Side-chain replacements in an antibody Fv against a gammaproteobacterial thioesterase

Target, a thioesterase from Gammaproteobacteria: MVVHQGVAHPNMCDIMGHMTTRYYVAMFDDASYHFLFKAFGWAGDHAQTEGVGWADVKHVIDYADEVGAGDLLEISAQLEKIGGKSLTVSYSMFNISRNNLAATLQSTSVYFDLTARKAIPITDAMRDQASTYLAPASP

Starting Fv, with the heavy chain (HC) and light chain (LC) each numbered sequentially: VH: EVQLVESGGGLVQPGGSLRLSCSASGFTFSLYAMHWVRQVPGKGLVWISFTQASGGKTAYADSVRGRFIISRDNAKNTLYLEMNNLRGEDTAVYYCARSGILGLDWGQGTLVTVSS VL: DIQLTQSPDSLAVSLGERATINCKSSQSLQFSHELNQLLNWYQQRPGQPPRLLIHWAYYRASGVPDRFSGSGFGTDFTLTITSLQAEDVAIYYCQQMKSYEWTFGQGTKLEIK

The two are predicted to dock like this:
């Protein structure tokens, strides 16, 4: 599913005109909030109102190609795995302007009680809701 | 709403030339790579050419390389395909298409017939 | 240049039965992770432009019924249609996004037996 669209503004780029890695990460972070909202109805204010959130545990980013100033980027998300307390999501950044894949992120996060400061189980209701986005098992 | 409207198709003699246009609306055309894809009536889809949003890089299928020229006018939101030295096998419906992470968004196509 | 070869070229299947269409790529379409298979499936009904069915090998496009599914990885991919319906009469194409040149398979014509 498409979870983010962004433009590489000149101020995101180095002196060679290439978007720096911090902005790849920033756009992936934006995409993750949109994914969590679409998959679970979770928004950032739920940390304050519900005392629950998602804590990032691991990011693996593969950089495939450079992004230039003015390029339009689009990010899709695929739900890879739902564990007992964890979620693995694959994000792909496509450079629409150049017609190529720019980068991917594999993200692992845990469902977290912010008051108790511990990982908590993903509920059956959440698991059922998110299963519609789960990728098929590997062949 | 994304709209891609092809025009400029028609009947042309072998060896002739024709220029197709694709008028784009409903999105920021200058940010998108664009493609041409053709389909001979009763046969499959064949990718022809693409151009990056800037026009800085183009590529062509071998069957049209050296005869077809893709170009764009970002100020007019228009994609072009200049077709030269046309042959009978170039008879097809020509589609303008917009690039995206989910694949292509298609126009309705314009028919080119190359016939004596 | 990445070549895609579909099999069969045409297929006749009874209503309610299962149809299977294969696509073989001359190069791996995987980028990094197994779930990043840069292959799409399109449906083209008579007189209509192509419609996206499956993106990136596995993921149904919006509004595509559950009877359509995709599988495979690397160089070998499959589109499966279960419980075939009359509206599924179409030509089906695979298409790759790994290279700049977004090439198509030659197509597979699906008919009702």
């Amino acid at each position: 599913m498409v979870v983010h669209q962004g433009v590489a503004h000149p101020n995101m780029c180095d002196i060679m005109g290439h978007m720096t890695t911090r902005y790849y990460v920033a756009m992936f972070d934006d995409a993750s909030y949109h994914f969590l909202f679409k998959a679970f109805g979770w928004a950032g204010d739920h940390a304050q109102t519900e005392g629950v959130g998602w804590a990032d545990v691991k990011h693996v980013i593969d950089y495939a190609d450079e992004v230039g100033a003015g390029d339009l980027l689009e990010i899709s998300a695929q739900l890879e795995k739902i564990g007992g307390k964890s979620l693995t999501v694959s994000y792909s950044m496509f450079n629409i302007s150049r017609n190529n894949l720019a980068a991917t992120l594999q993200s692992t996060s845990v469902y977290f009680d912010l008051t108790a400061r511990k990982a908590i189980p993903i509920t059956d209701a959440m698991r059922d809701q998110a299963s519609t986005y789960l990728a098929p098992a590997s062949p | 709403e994304v709209q891609l409207v092809e025009s400029g198709g028609g009947l042309v003699q072998p060896g002739g030339s024709l220029r197709l246009s694709c008028s784009a609306s409903g999105f920021t055309f200058s940010l998108y790579a664009m493609h041409w894809v053709r389909q001979v009536p009763g046969k499959g889809l064949v990718w022809i050419s693409f151009t990056q949003a800037s026009g800085g890089k183009t590529a062509y299928a071998d069957s049209v390389r050296g005869r077809f020229i893709i170009s764009r006018d970002n100020a007019k939101n228009t994609l072009y395909l200049e077709m030269n030295n046309l042959r009978g096998e170039d008879t097809a419906v020509y589609y303008c298409a917009r690039s995206g992470i989910l694949g292509l968004d298609w126009g309705q196509g314009t028919l080119v017939t190359v016939s004596s | 240049d990445i070549q895609l070869t579909q099999s069969p070229d045409s297929l006749a299947v009874s209503l309610g039965e299962r149809a299977t269409i294969n696509c073989k790529s001359s190069q791996s379409l995987q980028f990094s992770h197994e779930l990043n298979q840069l292959l799409n499936w399109y449906q083209q009904r008579p007189g209509q432009p192509p419609r996206l069915l499956i993106h990136w090998a596995y993921y149904r496009a919006s509004g595509v019924p559950d009877r359509f599914s995709g599988s495979g990885f690397g160089t070998d991919f499959t589109l499966t249609i279960t419980s075939l319906q009359a509206e599924d009469v179409a030509i089906y194409y695979c298409q790759q996004m790994k290279s700049y040149e977004w090439t198509f398979g030659q197509g597979t014509k699906l008919e009702i037996k």

None of these binders was made or tested; all structures and binding effects are predictions.

Trial 1 made HC S99L in CDR-H3, which, per the model, probably lowered affinity sharply from that of the starting design. The serine had hydrogen-bonded to target N99, and with leucine no reliable bound pose emerged. Losing the hydroxyl, adding bulk, or both may have been responsible.

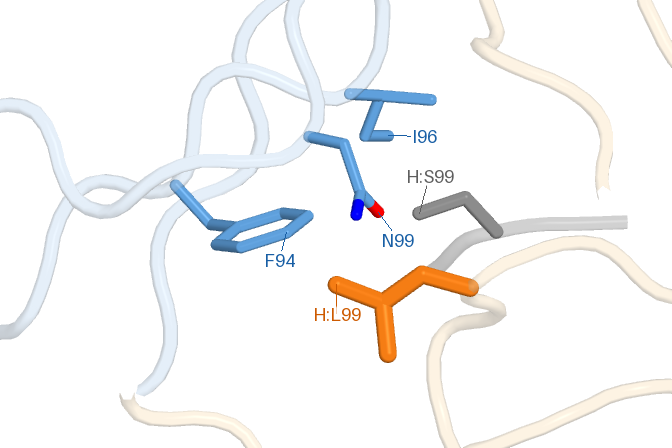
HC S99L overlaid on the earlier pose, with the old side chain gray, the new one orange, and target F94, I96 and N99 blue. Here and below, any dashes link polar atoms that lie close in one sampled model; the text goes by what most predictions agree on, which may be fewer bonds.

Trial 2 made HC L31M in CDR-H1, and in silico affinity fell far below that of the start. The leucine had rested against target L72 while its backbone hydrogen-bonded to target S97. The variant could not be placed with confidence. Methionine is also hydrophobic, so leucine's branched, less flexible shape may have mattered.

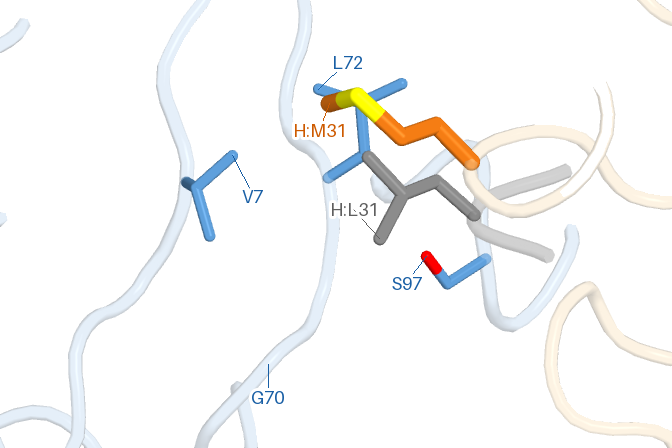
HC L31M overlaid on the earlier pose, near target L72 and S97.

Trial 3 combined HC A33I with LC Y58W, and the modelled complex was likely much looser than the starting one. HC A33 had formed a backbone-to-backbone hydrogen bond with target I96 and touched target N99, while LC Y58 had lain against target P136. No dependable pose remained. Such a close backbone approach may leave little room for isoleucine, although neither replacement was tested alone.

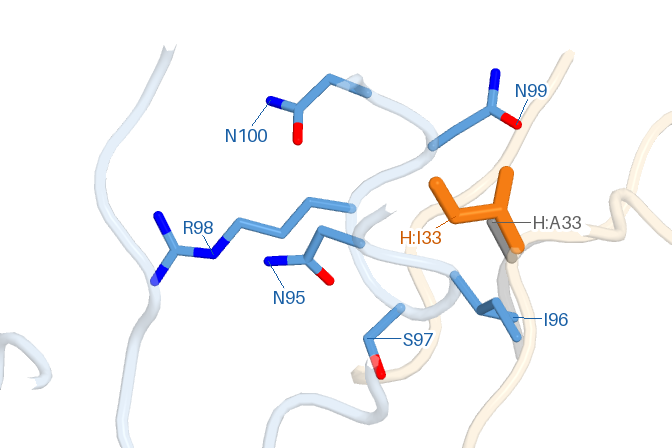
HC A33I overlaid on the earlier pose, beside target N95 through N100.

Trial 4 introduced HC Q52E, HC G100L and LC N36T, which the model suggested greatly weakened binding relative to the start. HC Q52 had hydrogen-bonded to the backbone of target R98, and charged glutamate cannot donate a hydrogen bond as an amide can. HC G100 had only grazed target E74 and F94, as LC N36 had target Q78, S90, S92 and T104. Without a trustworthy pose, the cause stayed unresolved.

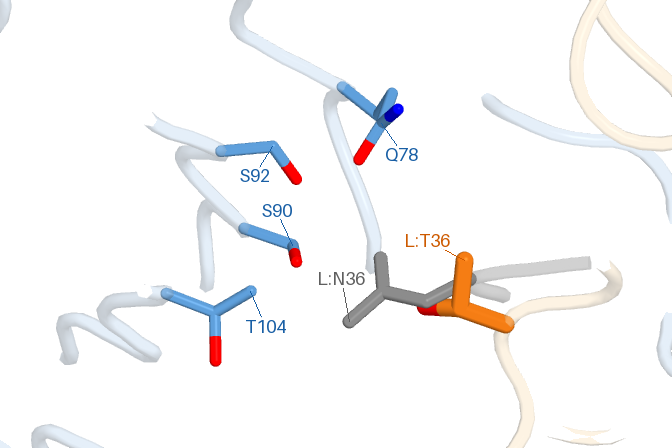
LC N36T overlaid on the earlier pose, with target Q78, S90, S92 and T104.

Trial 5 made LC Y59W in CDR-L2, which in silico raised affinity over the start. Tryptophan kept the tyrosine's packing against target Q78 and A135 and added a hydrogen bond to the backbone of target Y133. The indole plausibly suited this spot by offering both a broad face and a well-placed NH. Nearby, LC N36 gained a hydrogen bond to target S90, while LC H33, L35 and Y58 lost packing against target E80, A135 and P136, respectively. This became the best design so far.

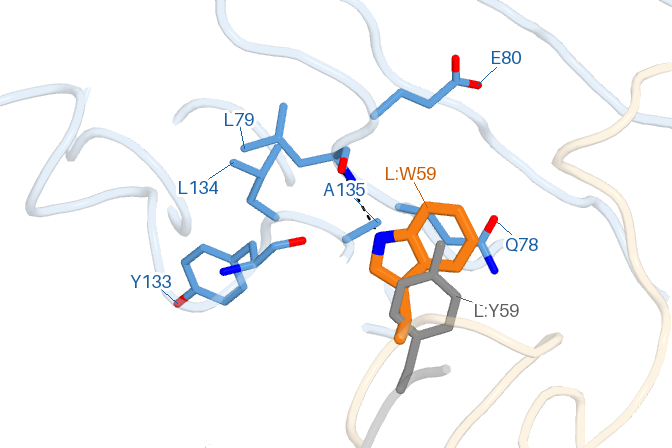
LC Y59W with target Q78, Y133 and A135.

Trial 6 added HC A33G, HC G100F and LC L35I, and the predicted complex was far looser than with the best design so far. Glycine removed the methyl group near target N99, phenylalanine added a ring where glycine had skimmed target E74 and I96, and isoleucine reshaped a side chain that had leaned on target E80. No convincing pose was found. Crowding or altered loop flexibility could have contributed.

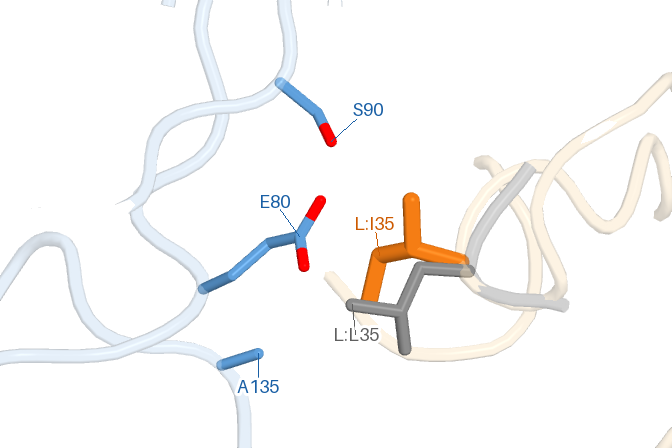
LC L35I with target E80, S90 and A135.

Trial 7 made HC S99T, which, per the model, probably left affinity about unchanged. Threonine preserved the hydrogen bond to target N99 and added packing against target F94 and I96. Set beside the leucine result, this suggested that a small hydroxyl-bearing residue mattered more than extra packing. The best design so far kept its serine.

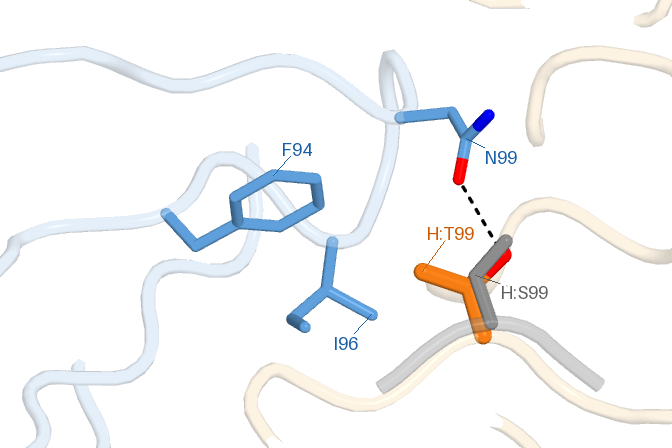
HC S99T with target F94, I96 and N99.

Trial 8 combined LC L35Y, W59Y and Y100K, which in silico lowered affinity steeply. LC Y35 retained contact with target E80 and reached target S138, but the reversion at LC 59 gave up the hydrogen bond to target Y133. LC K100 kept the backbone hydrogen bond to target N99 while losing the tyrosine's packing there and its hydrogen bond to target N100. Bonds from HC Q52 to target R98 and LC N36 to target S90 also disappeared. These combined polar losses may explain the decline, and the variant was dropped.

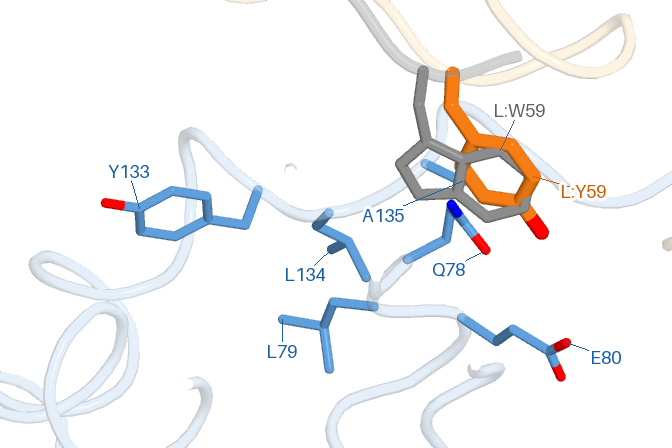
LC W59Y with target Q78, Y133 and A135.

Trial 9 paired HC F50Y with LC W102F, and the computed complex was likely much looser than with the best design so far. Both original rings had pressed against target N99, and the tryptophan also met target F94. The variant had no reliable placement. The space around target N99 may be sensitive to ring size and polarity, though the two effects could not be separated.

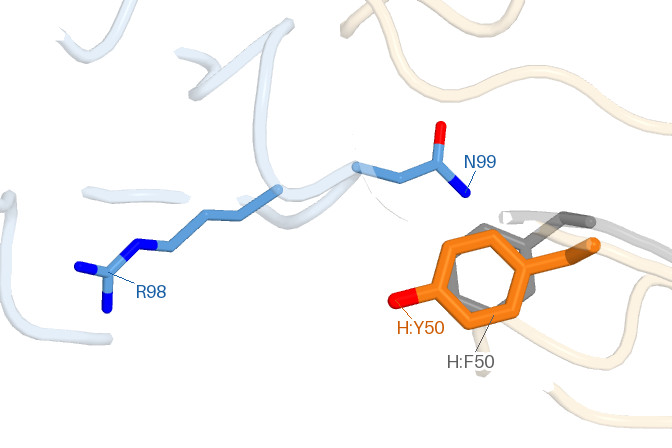
HC F50Y overlaid on the earlier pose, beside target R98 and N99.

Trial 10 made LC F31D in CDR-L1, which the model indicated probably reduced affinity. The phenylalanine had covered target D62, A64, L101 and T104, whereas aspartate reached only target L101. Among other shifts, LC N36 moved its hydrogen bond from target S90 to S92. A short carboxylate presumably covered this partly nonpolar patch poorly and may have been repelled by target D62. Phenylalanine stayed.

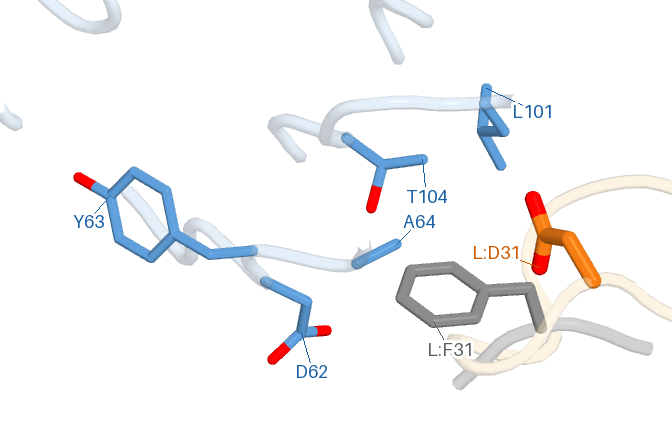
LC F31D with target D62, A64, L101 and T104.

Trial 11 made HC Q52I in CDR-H2, and in silico affinity declined. Isoleucine still lay against target R98 but could not hydrogen-bond to its backbone, and LC Y100 lost its packing on target N99. The amide therefore seemed to supply something that nonpolar contact could not, and glutamine was retained.

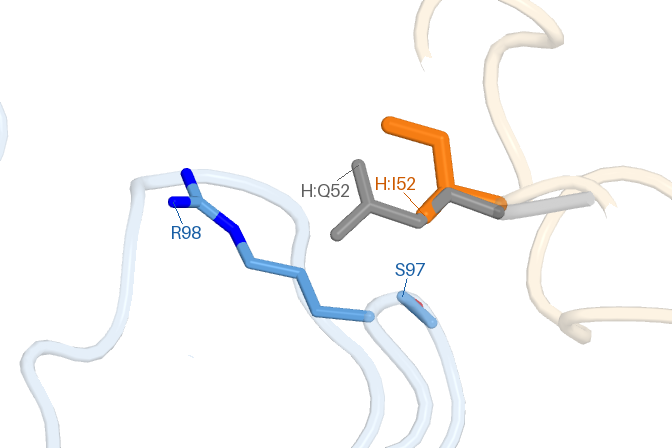
HC Q52I with target S97 and R98.

Trial 12 joined HC A33Q with LC W59R, and the complex was predicted to be far looser than with the best design so far. Glutamine lengthened the residue tucked against target I96 and N99, while arginine put a flexible, charged chain in place of the indole beside target Q78, Y133 and A135. Either could have been disruptive, and no credible pose was available to tell which.

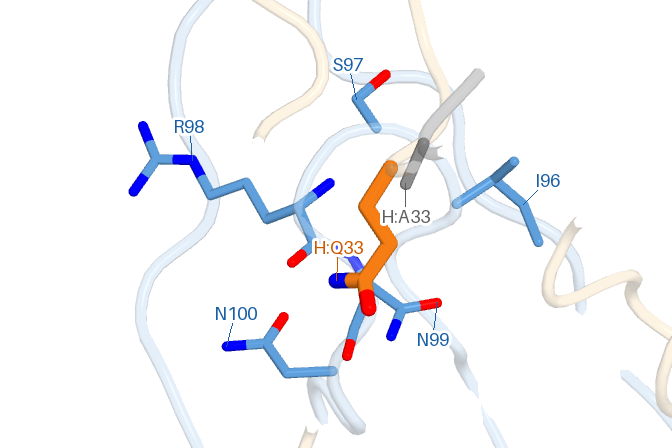
HC A33Q overlaid on the earlier pose, beside target I96 through N100.

Trial 13 combined HC I101V with LC L35Y, which, per the model, probably boosted affinity. Valine kept the backbone hydrogen bond to target E74 and the packing on target E74, S76 and F94, but no longer reached target I75 or S92. Tyrosine kept the leucine's contact with target E80 and extended to target P139. LC E34 and Y58 also came to rest on that proline, and LC H55 met target Q78. Aromatic rings pack well on proline, so better coverage of the target's C-terminus was a plausible reason, though neither replacement was isolated. Both were carried forward.

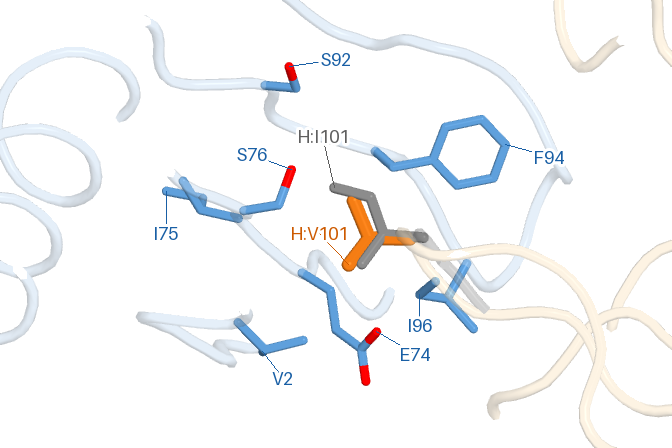
HC I101V with target E74, I75, S76, S92 and F94.

Trial 14 introduced HC S54D, HC S99T and LC Y100Q, which in silico raised affinity over the best design so far. HC 54 had no persistent target contact before or after. HC T99 kept the hydrogen bond to target N99 and added packing on target F94, I96 and N99. LC Q100 gave up the tyrosine's packing and its bond to target N100, kept the backbone bond to target N99, and hydrogen-bonded to the backbone of target R98. LC H33 gained a hydrogen bond to target D62. Threonine alone had been neutral earlier, so the gain may have come from the other replacements or the combination. All three were kept.

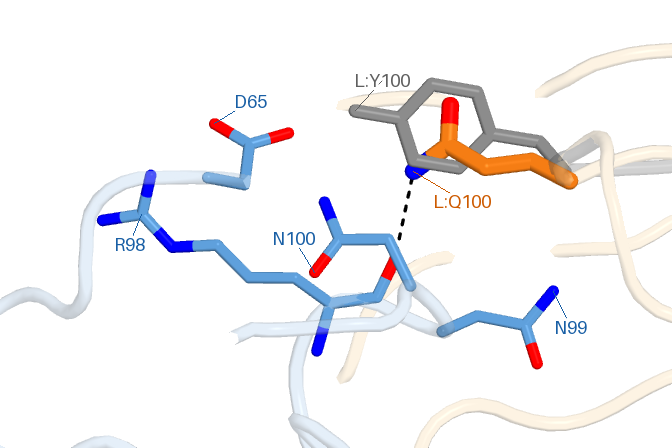
LC Y100Q with target R98, N99 and N100.

Trial 15 made LC H33T and E34A, and the modelled complex was likely about as tight as with the best design so far. Threonine lost the histidine's packing on target V60 and hydrogen bond to target D62, only brushing target Q106. Alanine still touched target P139. LC W56 gained a hydrogen bond to target S92 as LC N36 lost one to target T104. The lost contacts seemed dispensable or offset, and the pair was not adopted.

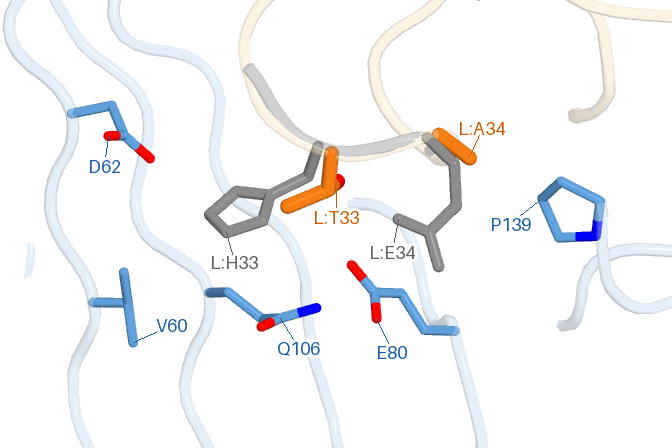
LC H33T and E34A with target V60, D62, Q106 and P139.

Trial 16 paired HC Y32L with LC Y35A, which, per the model, probably made little difference to affinity. Leucine still packed against target L72 and I96 but lost the hydrogen bond to target Q5. Alanine kept contact with target E80 but not P139. New hydrogen bonds from LC H55 to target S76 and LC W56 to target S92 may have compensated. The result cautioned against crediting the LC 35 ring alone for trial 13, and neither replacement was kept.

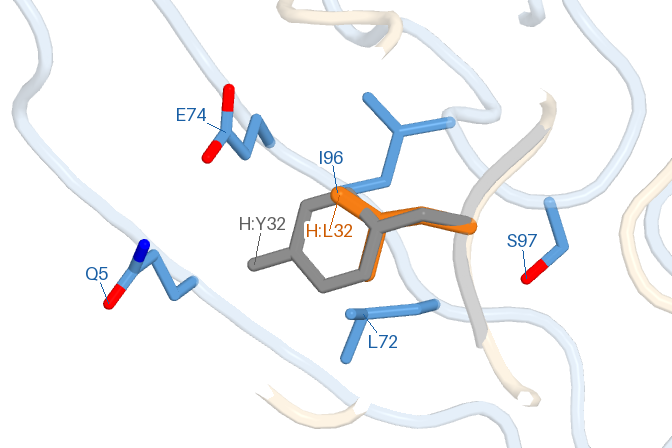
HC Y32L with target Q5, L72 and I96.

The best design overall came from trial 14 and was predicted to bind far better than the start, with a confidently modelled interface. It carried HC S54D, S99T and I101V, and LC L35Y, Y59W and Y100Q.

Final sequence: VH: EVQLVESGGGLVQPGGSLRLSCSASGFTFSLYAMHWVRQVPGKGLVWISFTQADGGKTAYADSVRGRFIISRDNAKNTLYLEMNNLRGEDTAVYYCARTGVLGLDWGQGTLVTVSS VL: DIQLTQSPDSLAVSLGERATINCKSSQSLQFSHEYNQLLNWYQQRPGQPPRLLIHWAYWRASGVPDRFSGSGFGTDFTLTITSLQAEDVAIYYCQQMKSQEWTFGQGTKLEIK

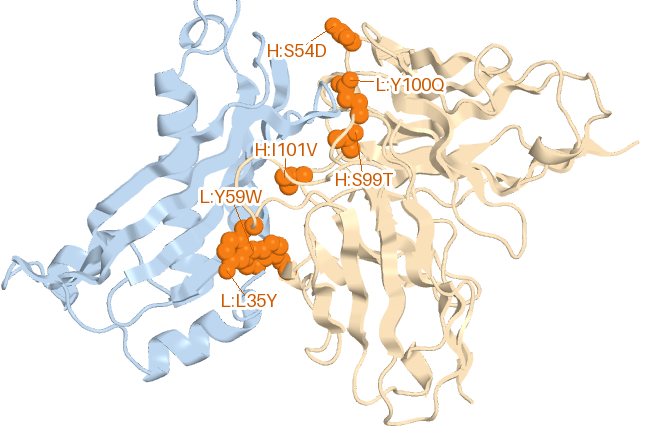
The final complex, with the target pale blue, the binder pale orange, and side chains that differ from the start as orange spheres.

The predictions favored a close fit around the target's I96 to N99 segment. That meant serine or threonine at HC 99 to hydrogen-bond with target N99, glutamine at HC 52 to reach the backbone of target R98, and leucine at HC 31 against target L72. Evidence from combined replacements also supported alanine at HC 33, glycine at HC 100, glutamine at LC 100, a branched hydrophobic residue at HC 101, and the rings of HC F50 and LC W102.

Elsewhere, the predictions favored phenylalanine at LC 31 over target A64, L101 and T104, and tryptophan at LC 59 against target Q78 and A135, although its hydrogen bond to target Y133 was absent from the final model. HC 32 and LC 33 to 35 appeared more forgiving. The changes to avoid, by these predictions, were adding much bulk near target N99, removing the hydrogen-bonding groups at HC 52 or 99, and trading the LC 31 ring for a short acidic side chain.